Biochemist: The target is a DUF7684 domain-containing protein from Pseudomonadota.

Target sequence: MSDVPVYLHLPGGSTPPDLGGPSPFRAVVMVEQIVPLEWQMAVSDWLVRSGCLSMMAWGRDCGYWDDSVDLASLRILGYGEIPDDQLVMTSWHEHESLSDVFSFSKRHAFHSEVELQRTLLVHIADRSQEPYMLRTYAEA

Starting minibinder sequence: NKLKSAFKKLFYNKILNQGIAKGKSEEEVEELYEEKVDEIFSEDAFEKFKDEDGEYDLDKILLKRNSVVREIFQ

This is the structural model for those sequences.
Amino acid sequence: MSDVPVYLHLPGGSTPPDLGGPSPFRAVVMVEQIVPLEWQMAVSDWLVRSGCLSMMAWGRDCGYWDDSVDLASLRILGYGEIPDDQLVMTSWHEHESLSDVFSFSKRHAFHSEVELQRTLLVHIADRSQEPYMLRTYAEA
Amino acid sequence: NKLKSAFKKLFYNKILNQGIAKGKSEEEVEELYEEKVDEIFSEDAFEKFKDEDGEYDLDKILLKRNSVVREIFQ
Repeated sequence: MSDVPVYLHLPGGSTPPDLGGPSPFRAVVMVEQIVPLEWQMAVSDWLVRSGCLSMMAWGRDCGYWDDSVDLASLRILGYGEIPDDQLVMTSWHEHESLSDVFSFSKRHAFHSEVELQRTLLVHIADRSQEPYMLRTYAEA
Repeated sequence: NKLKSAFKKLFYNKILNQGIAKGKSEEEVEELYEEKVDEIFSEDAFEKFKDEDGEYDLDKILLKRNSVVREIFQ
């Protein structure tokens, strides 16, 4: 049971939950809504402050979400030299299936300095799809 | 220059991570990095990120880096 992800339904505009302090994890951010820039920035800050070290952006405007997390890491970790164990690795997955991005998360979204034992599936959408998302992740 | 060195590291790591997502080998990633690194980080290019007060616009550097990475992987 070492690689069971946590699914989080995060409708646009909602307040992200407290994850109980910074501990390293990977996140797949699945964007199915257009959201205000200020909220996108707040979610990006939340990811970095919560300990995200690998973020895979998929879906609507995923390139902008990729940029947003990069910028958040600089704002939060500093504009100078960032220690290797604090580097936030991001990628965007335009034109890929959900199964493809989940496969990448399982097989390639490692961090060179930190073992990432937790995976968070952040679903930015009007409606929750937890059974579908967890099944798709398991089968990927 | 510590700042330039830090951003070069961020640039390499971005190419590596996106390159792995696109099935590139480590050799291909290094080649892509070497082809583009001076576009941002040569002395002439990097100096363009200074404002009139001599301070670097760090967001502009990162956004340029991301633009170049997108050009590589478009």

Structural biologist: All the structures and binding effects we discuss are inferred by computation rather than measured.

Biochemist: What does L58P do in the binder's fourth helix?

Structural biologist: Predicted binding is essentially unchanged, so the starting design remains the current lead. Proline rests against the target's Tyr79, as leucine does. Elsewhere, binder Lys14 adds a hydrogen bond to the backbone of target Thr90, with no evident benefit.

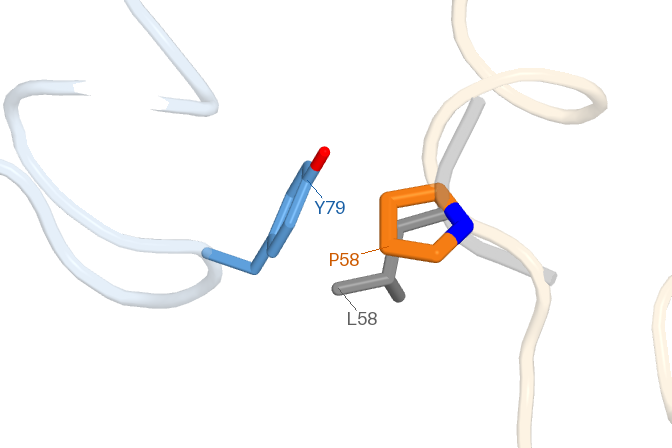
L58P beside target Tyr79, with the old side chain gray, the new one orange and target residues blue. Each close-up shows one of several predicted models, with close polar atoms joined by dashes; the text follows the consensus of the predictions, so the two can differ.

Biochemist: And A21V, in the first helix?

Structural biologist: No appreciable change is predicted, and alanine stays. Valine keeps the contact with target Phe104 and also reaches His93, while binder Gln18 loses touch with target Ser91. There seems to be room for a larger side chain, but little reward.

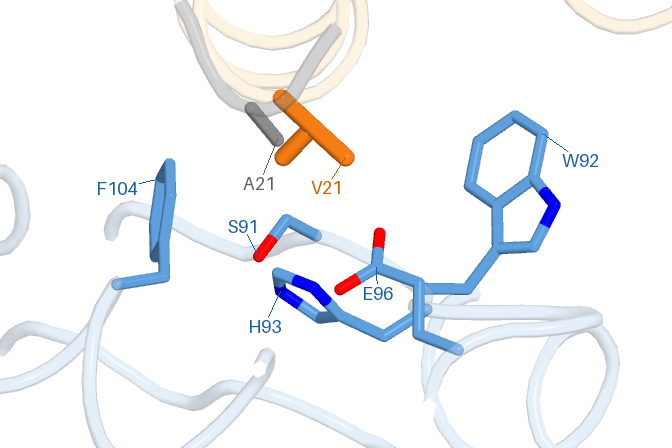
A21V with target Ser91, Trp92, His93, Glu96 and Phe104.

Biochemist: What about I20K, next door?

Structural biologist: It is predicted to be neutral and isn't kept. Isoleucine lies against the target's Phe104 and His108. Lysine holds on to Phe104 but trades His108 for a hydrogen bond to the Phe110 backbone, perhaps an even exchange.

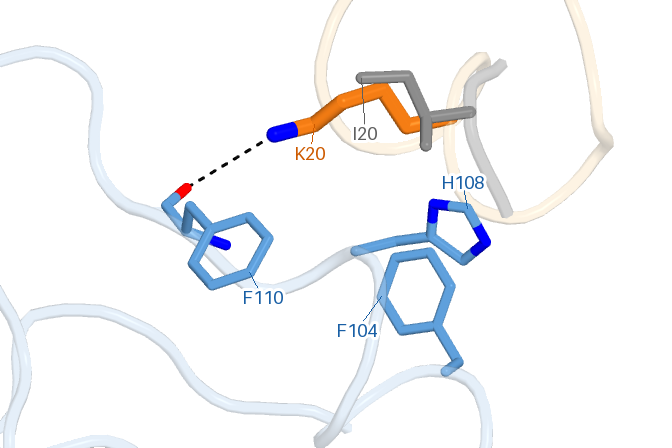
I20K with target Phe104, His108 and Phe110.

Biochemist: How does F73W fare, near the end of the fourth helix?

Structural biologist: That is a predicted loss, so phenylalanine stays. Its ring sits against target Trp92, whereas the new tryptophan makes no lasting contact with the target. The bulkier indole may be unable to settle in the same place.

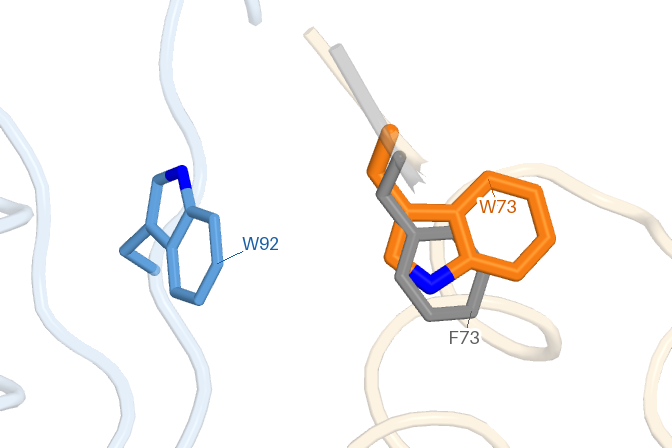
F73W beside target Trp92.

Biochemist: What happens with A6F, early in the first helix?

Structural biologist: It is predicted to strengthen binding, and this design becomes the current lead. Alanine touches only target Gly80, while phenylalanine also reaches Leu74 and Ile82. The ring probably covers hydrophobic surface that a methyl group cannot. Binder Leu63 also comes against target Asp67, and the Lys14 bond to the target backbone appears again.

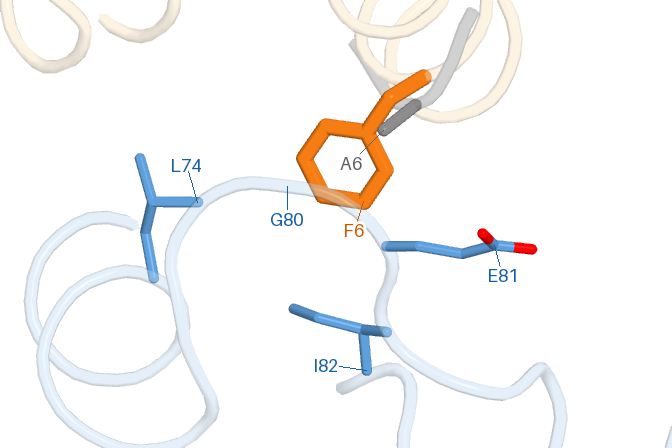
A6F with target Leu74, Gly80, Glu81 and Ile82.

Biochemist: And N66D, in the fourth helix?

Structural biologist: A large predicted loss, so the swap is dropped. The binder's Asn66 hydrogen-bonds to target Asp67 and Asp70. Aspartate has nearly the same shape, but it replaces a hydrogen-bond donor with a negative charge close to those carboxylates, making repulsion the likely cause. Binder Asp59 and Leu62 also lose contacts nearby.

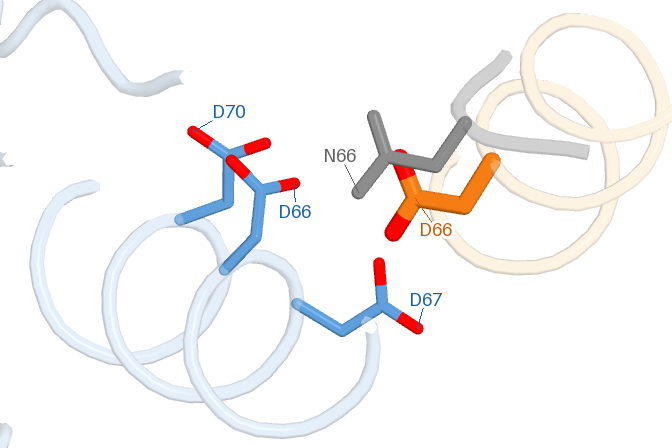
N66D with target Asp66, Asp67 and Asp70.

Biochemist: What does N13V do in the first helix?

Structural biologist: Binding is predicted to stay about level, and asparagine remains. Either side chain leans on target Met89, which suggests that this contact doesn't depend on the amide.

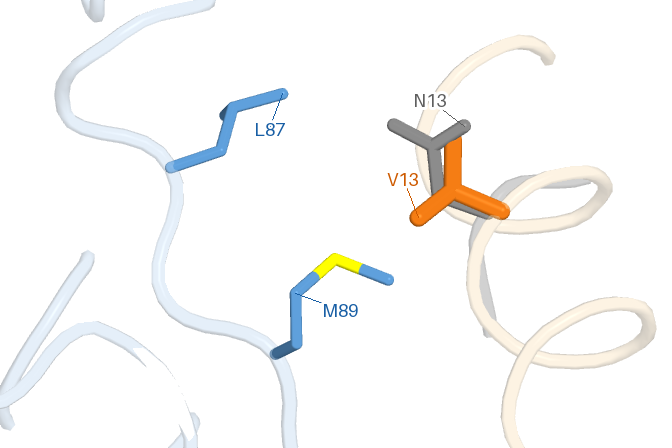
N13V with target Leu87 and Met89.

Biochemist: What about L58P now that the binder carries Phe6?

Structural biologist: Again there is no real predicted difference, and the current lead stands. Proline preserves leucine's contact with target Tyr79. It often disrupts helices, but seems tolerated here in both backgrounds.

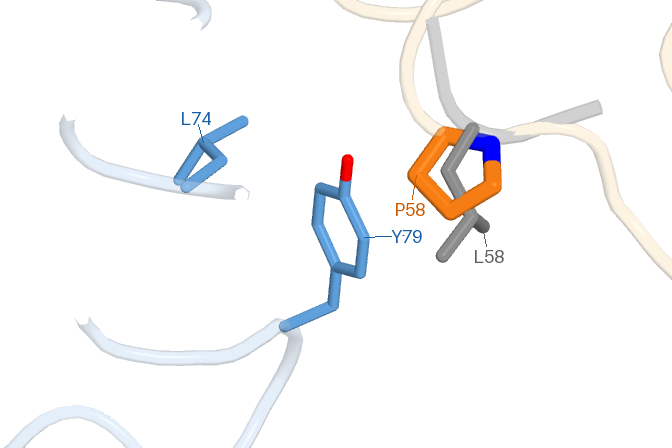
L58P with target Leu74 and Tyr79.

Biochemist: How does K9Y turn out, in the first helix?

Structural biologist: The prediction hardly moves, so lysine stays. Its salt bridge with target Asp84 becomes a hydrogen bond from tyrosine, while binder Asn13 and Arg70 lose contacts with target Met89 and Gly63, respectively. A positive charge seems optional here.

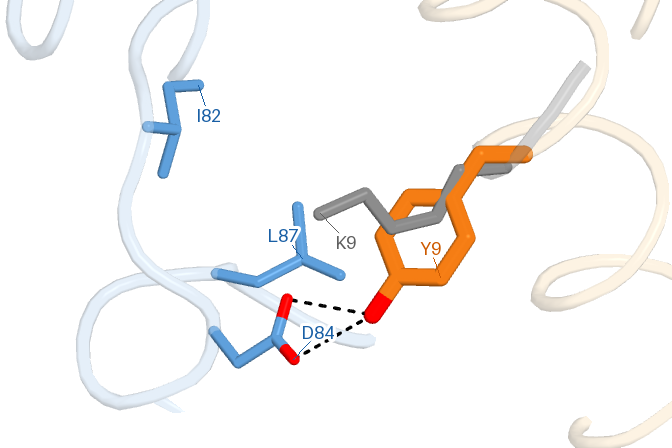
K9Y with target Ile82, Asp84 and Leu87.

Biochemist: And I15L, in the same helix?

Structural biologist: That gives a predicted gain and joins Phe6 in the current lead. Neither isoleucine nor leucine steadily touches the target, so direct contacts don't explain it. A hydrogen bond from binder Asp59 to target Tyr79, seen in the starting design, does return. Leucine generally suits helices better and might steady the binder, but that is conjecture.

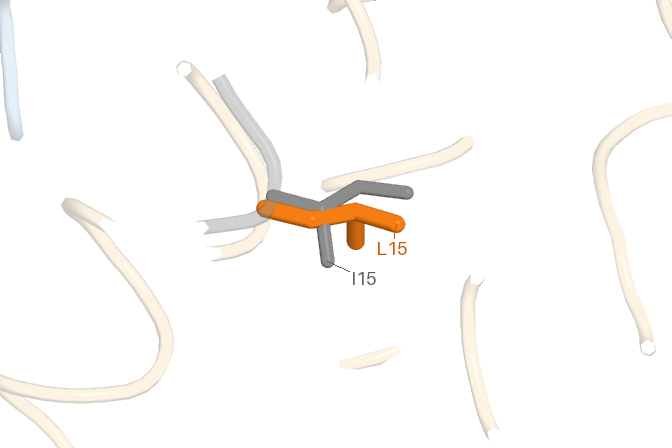
I15L, with no target residue close enough to be drawn.

Biochemist: What does L63I do in the fourth helix?

Structural biologist: It is predicted to weaken binding greatly, and leucine stays. Leu63 fits against the target's Asp67 and Leu71, and isoleucine holds neither contact. Binder Arg70 also loses a salt bridge to target Asp66, and binder Phe6 loses target Glu81. Isoleucine branches closer to the backbone, which probably gives it the wrong shape for this spot despite being similarly hydrophobic.

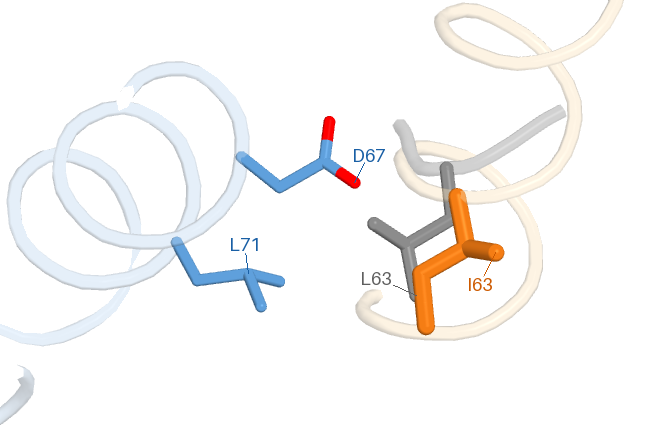
L63I with target Asp67 and Leu71.

Biochemist: And D59E, a turn earlier?

Structural biologist: Predicted binding is much the same, so aspartate remains. The longer glutamate still touches target Leu71 but lacks the hydrogen bond to Tyr79, and binder Phe6 and Phe7 slip off target Leu74. That Tyr79 bond appears dispensable, which cautions against crediting it for the I15L result.

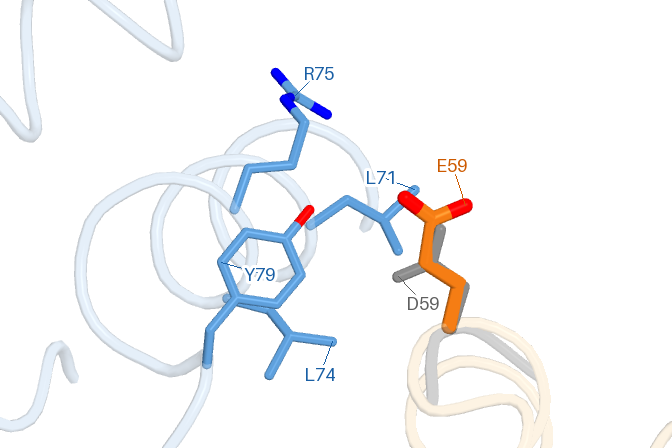
D59E with target Leu71, Leu74, Arg75 and Tyr79.

Biochemist: What comes of L58Q?

Structural biologist: A predicted gain, and Gln58 enters the current lead. Glutamine keeps leucine's contact with target Tyr79 and adds a hydrogen bond to the Gly80 backbone. Neither leucine nor proline has a side chain able to do that, so it plausibly explains the difference. Other contacts shift too: binder Leu10 meets target Leu87 and binder Asp59 settles against Tyr79, while binder Phe6 and Arg70 give up some of theirs.

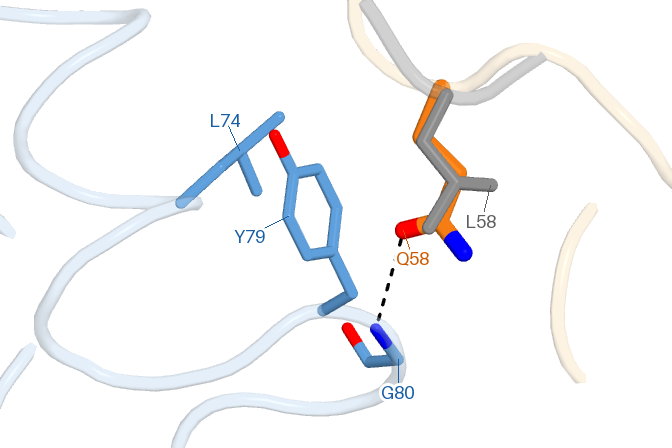
L58Q with target Leu74, Tyr79 and Gly80.

Biochemist: How about L62M, in the same helix?

Structural biologist: Methionine is predicted to strengthen binding and is carried forward in the current lead. It touches target Asp70, Leu71 and Leu74, just as leucine does, and binder Lys14 now nestles against target Thr90. The unchanged partners leave the cause unclear, though a flexible, unbranched chain may fit them more closely.

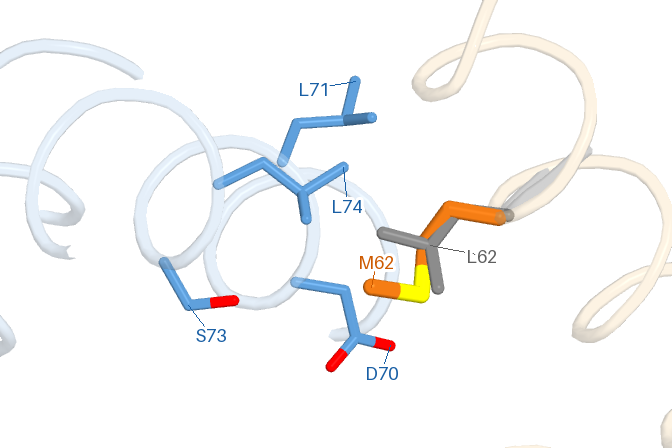
L62M with target Asp70, Leu71, Ser73 and Leu74.

Biochemist: What does I20L do in the first helix?

Structural biologist: It makes little predicted difference, and isoleucine stays. Leucine only grazes target Phe104 and loses His108, while binder Lys14 sits less snugly at target Thr90. Taken with I20K, this suggests that position 20 is forgiving.

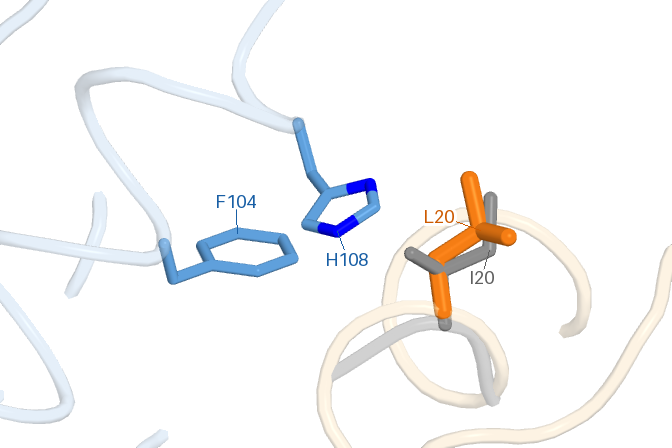
I20L with target Phe104 and His108.

Biochemist: And D53N, in a binder loop?

Structural biologist: The swap is neutral in the predictions and isn't adopted. Neither residue has a stable contact with the target, so removing this charge probably matters little to the interface.

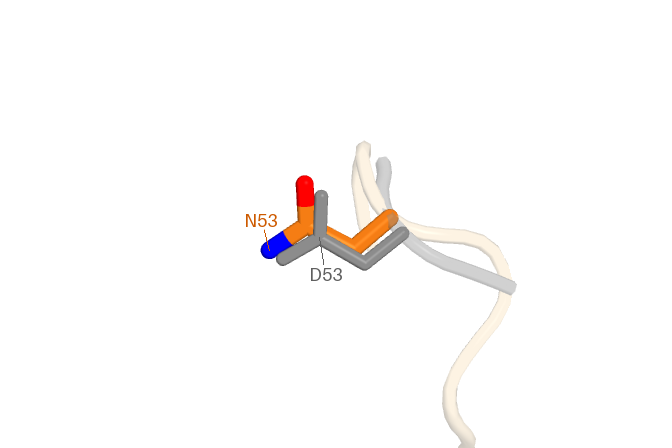
D53N, with no target residue near enough to be drawn.

Biochemist: What about R70L, in the fourth helix?

Structural biologist: Binding is expected to hold steady, and arginine remains. Leucine gives up the salt bridge to target Asp67 but still lies against Trp92. The nonpolar contact may be enough here.

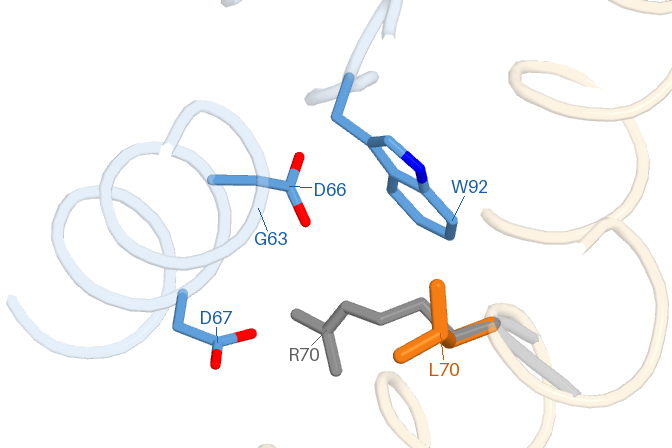
R70L with target Gly63, Asp66, Asp67 and Trp92.

Biochemist: How does K9E fare in the first helix?

Structural biologist: Neither a gain nor a loss is predicted, so the current lead stands. Glutamate replaces the salt bridge to target Asp84 with a nearby like charge, and binder Lys14 loosens against target Thr90. The contacts don't explain why this is tolerated when N66D is not. Perhaps Asp84, in a loop, leaves the charges more freedom to avoid each other.

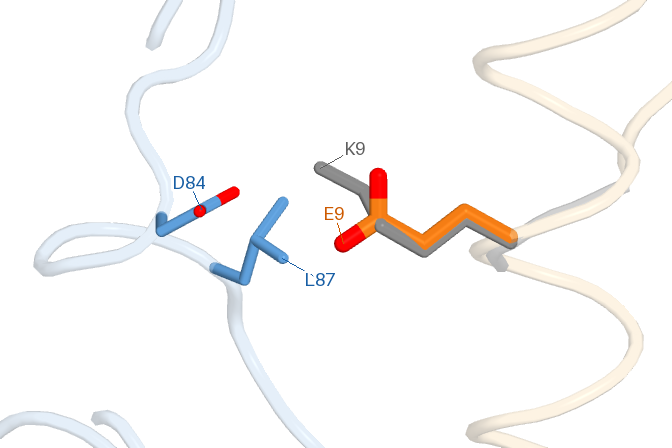
K9E with target Asp84 and Leu87.

Biochemist: Which design is best overall?

Structural biologist: The one carrying A6F, I15L, L58Q and L62M. It shows a large predicted gain over the start, and its interface is modelled with confidence.

Final sequence: NKLKSFFKKLFYNKLLNQGIAKGKSEEEVEELYEEKVDEIFSEDAFEKFKDEDGEYDQDKIMLKRNSVVREIFQ

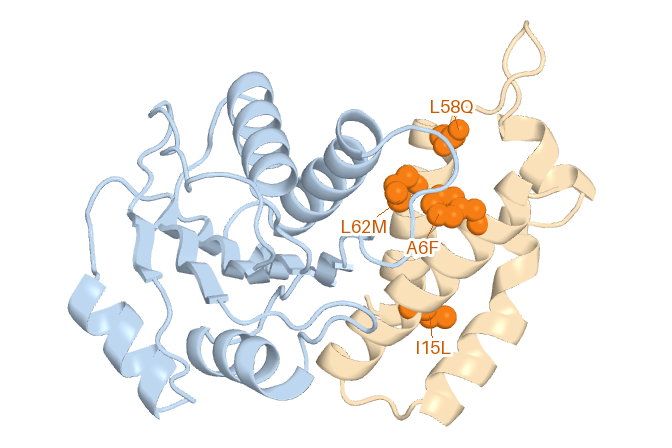
The whole final complex, with the target pale blue, the binder pale orange and the side chains that differ from the start as orange spheres.

Biochemist: So what does this target want from a binder?

Structural biologist: The predictions favor an interface built from the first and fourth helices. In the first, they favor a large hydrophobic side chain at position 6, where phenylalanine finally covers target Gly80, Glu81, Ile82 and Leu87. Leucine is preferred at 15, though it makes no steady contact. Binder Lys14, Asn17 and Gln18 hydrogen-bond to the target's strand backbone at Thr90 and Trp92, and binder Lys14 and Arg65 pair with target Asp66 and Asp70, respectively. None of these is swapped, so their importance is untested.

In the fourth helix, the predictions favor glutamine at 58 to reach the target's Gly80 backbone, methionine at 62 and leucine at 63 around target Leu71, and a neutral hydrogen-bond donor such as asparagine at 66, facing target Asp67 and Asp70. Binder positions 9, 13, 20, 21, 53, 59 and 70 tolerate the swaps tried.

Above all, the predictions argue against a negative charge at 66 and isoleucine at 63. They also disfavor tryptophan at 73, even though Phe73 is not a steady contact in the final model.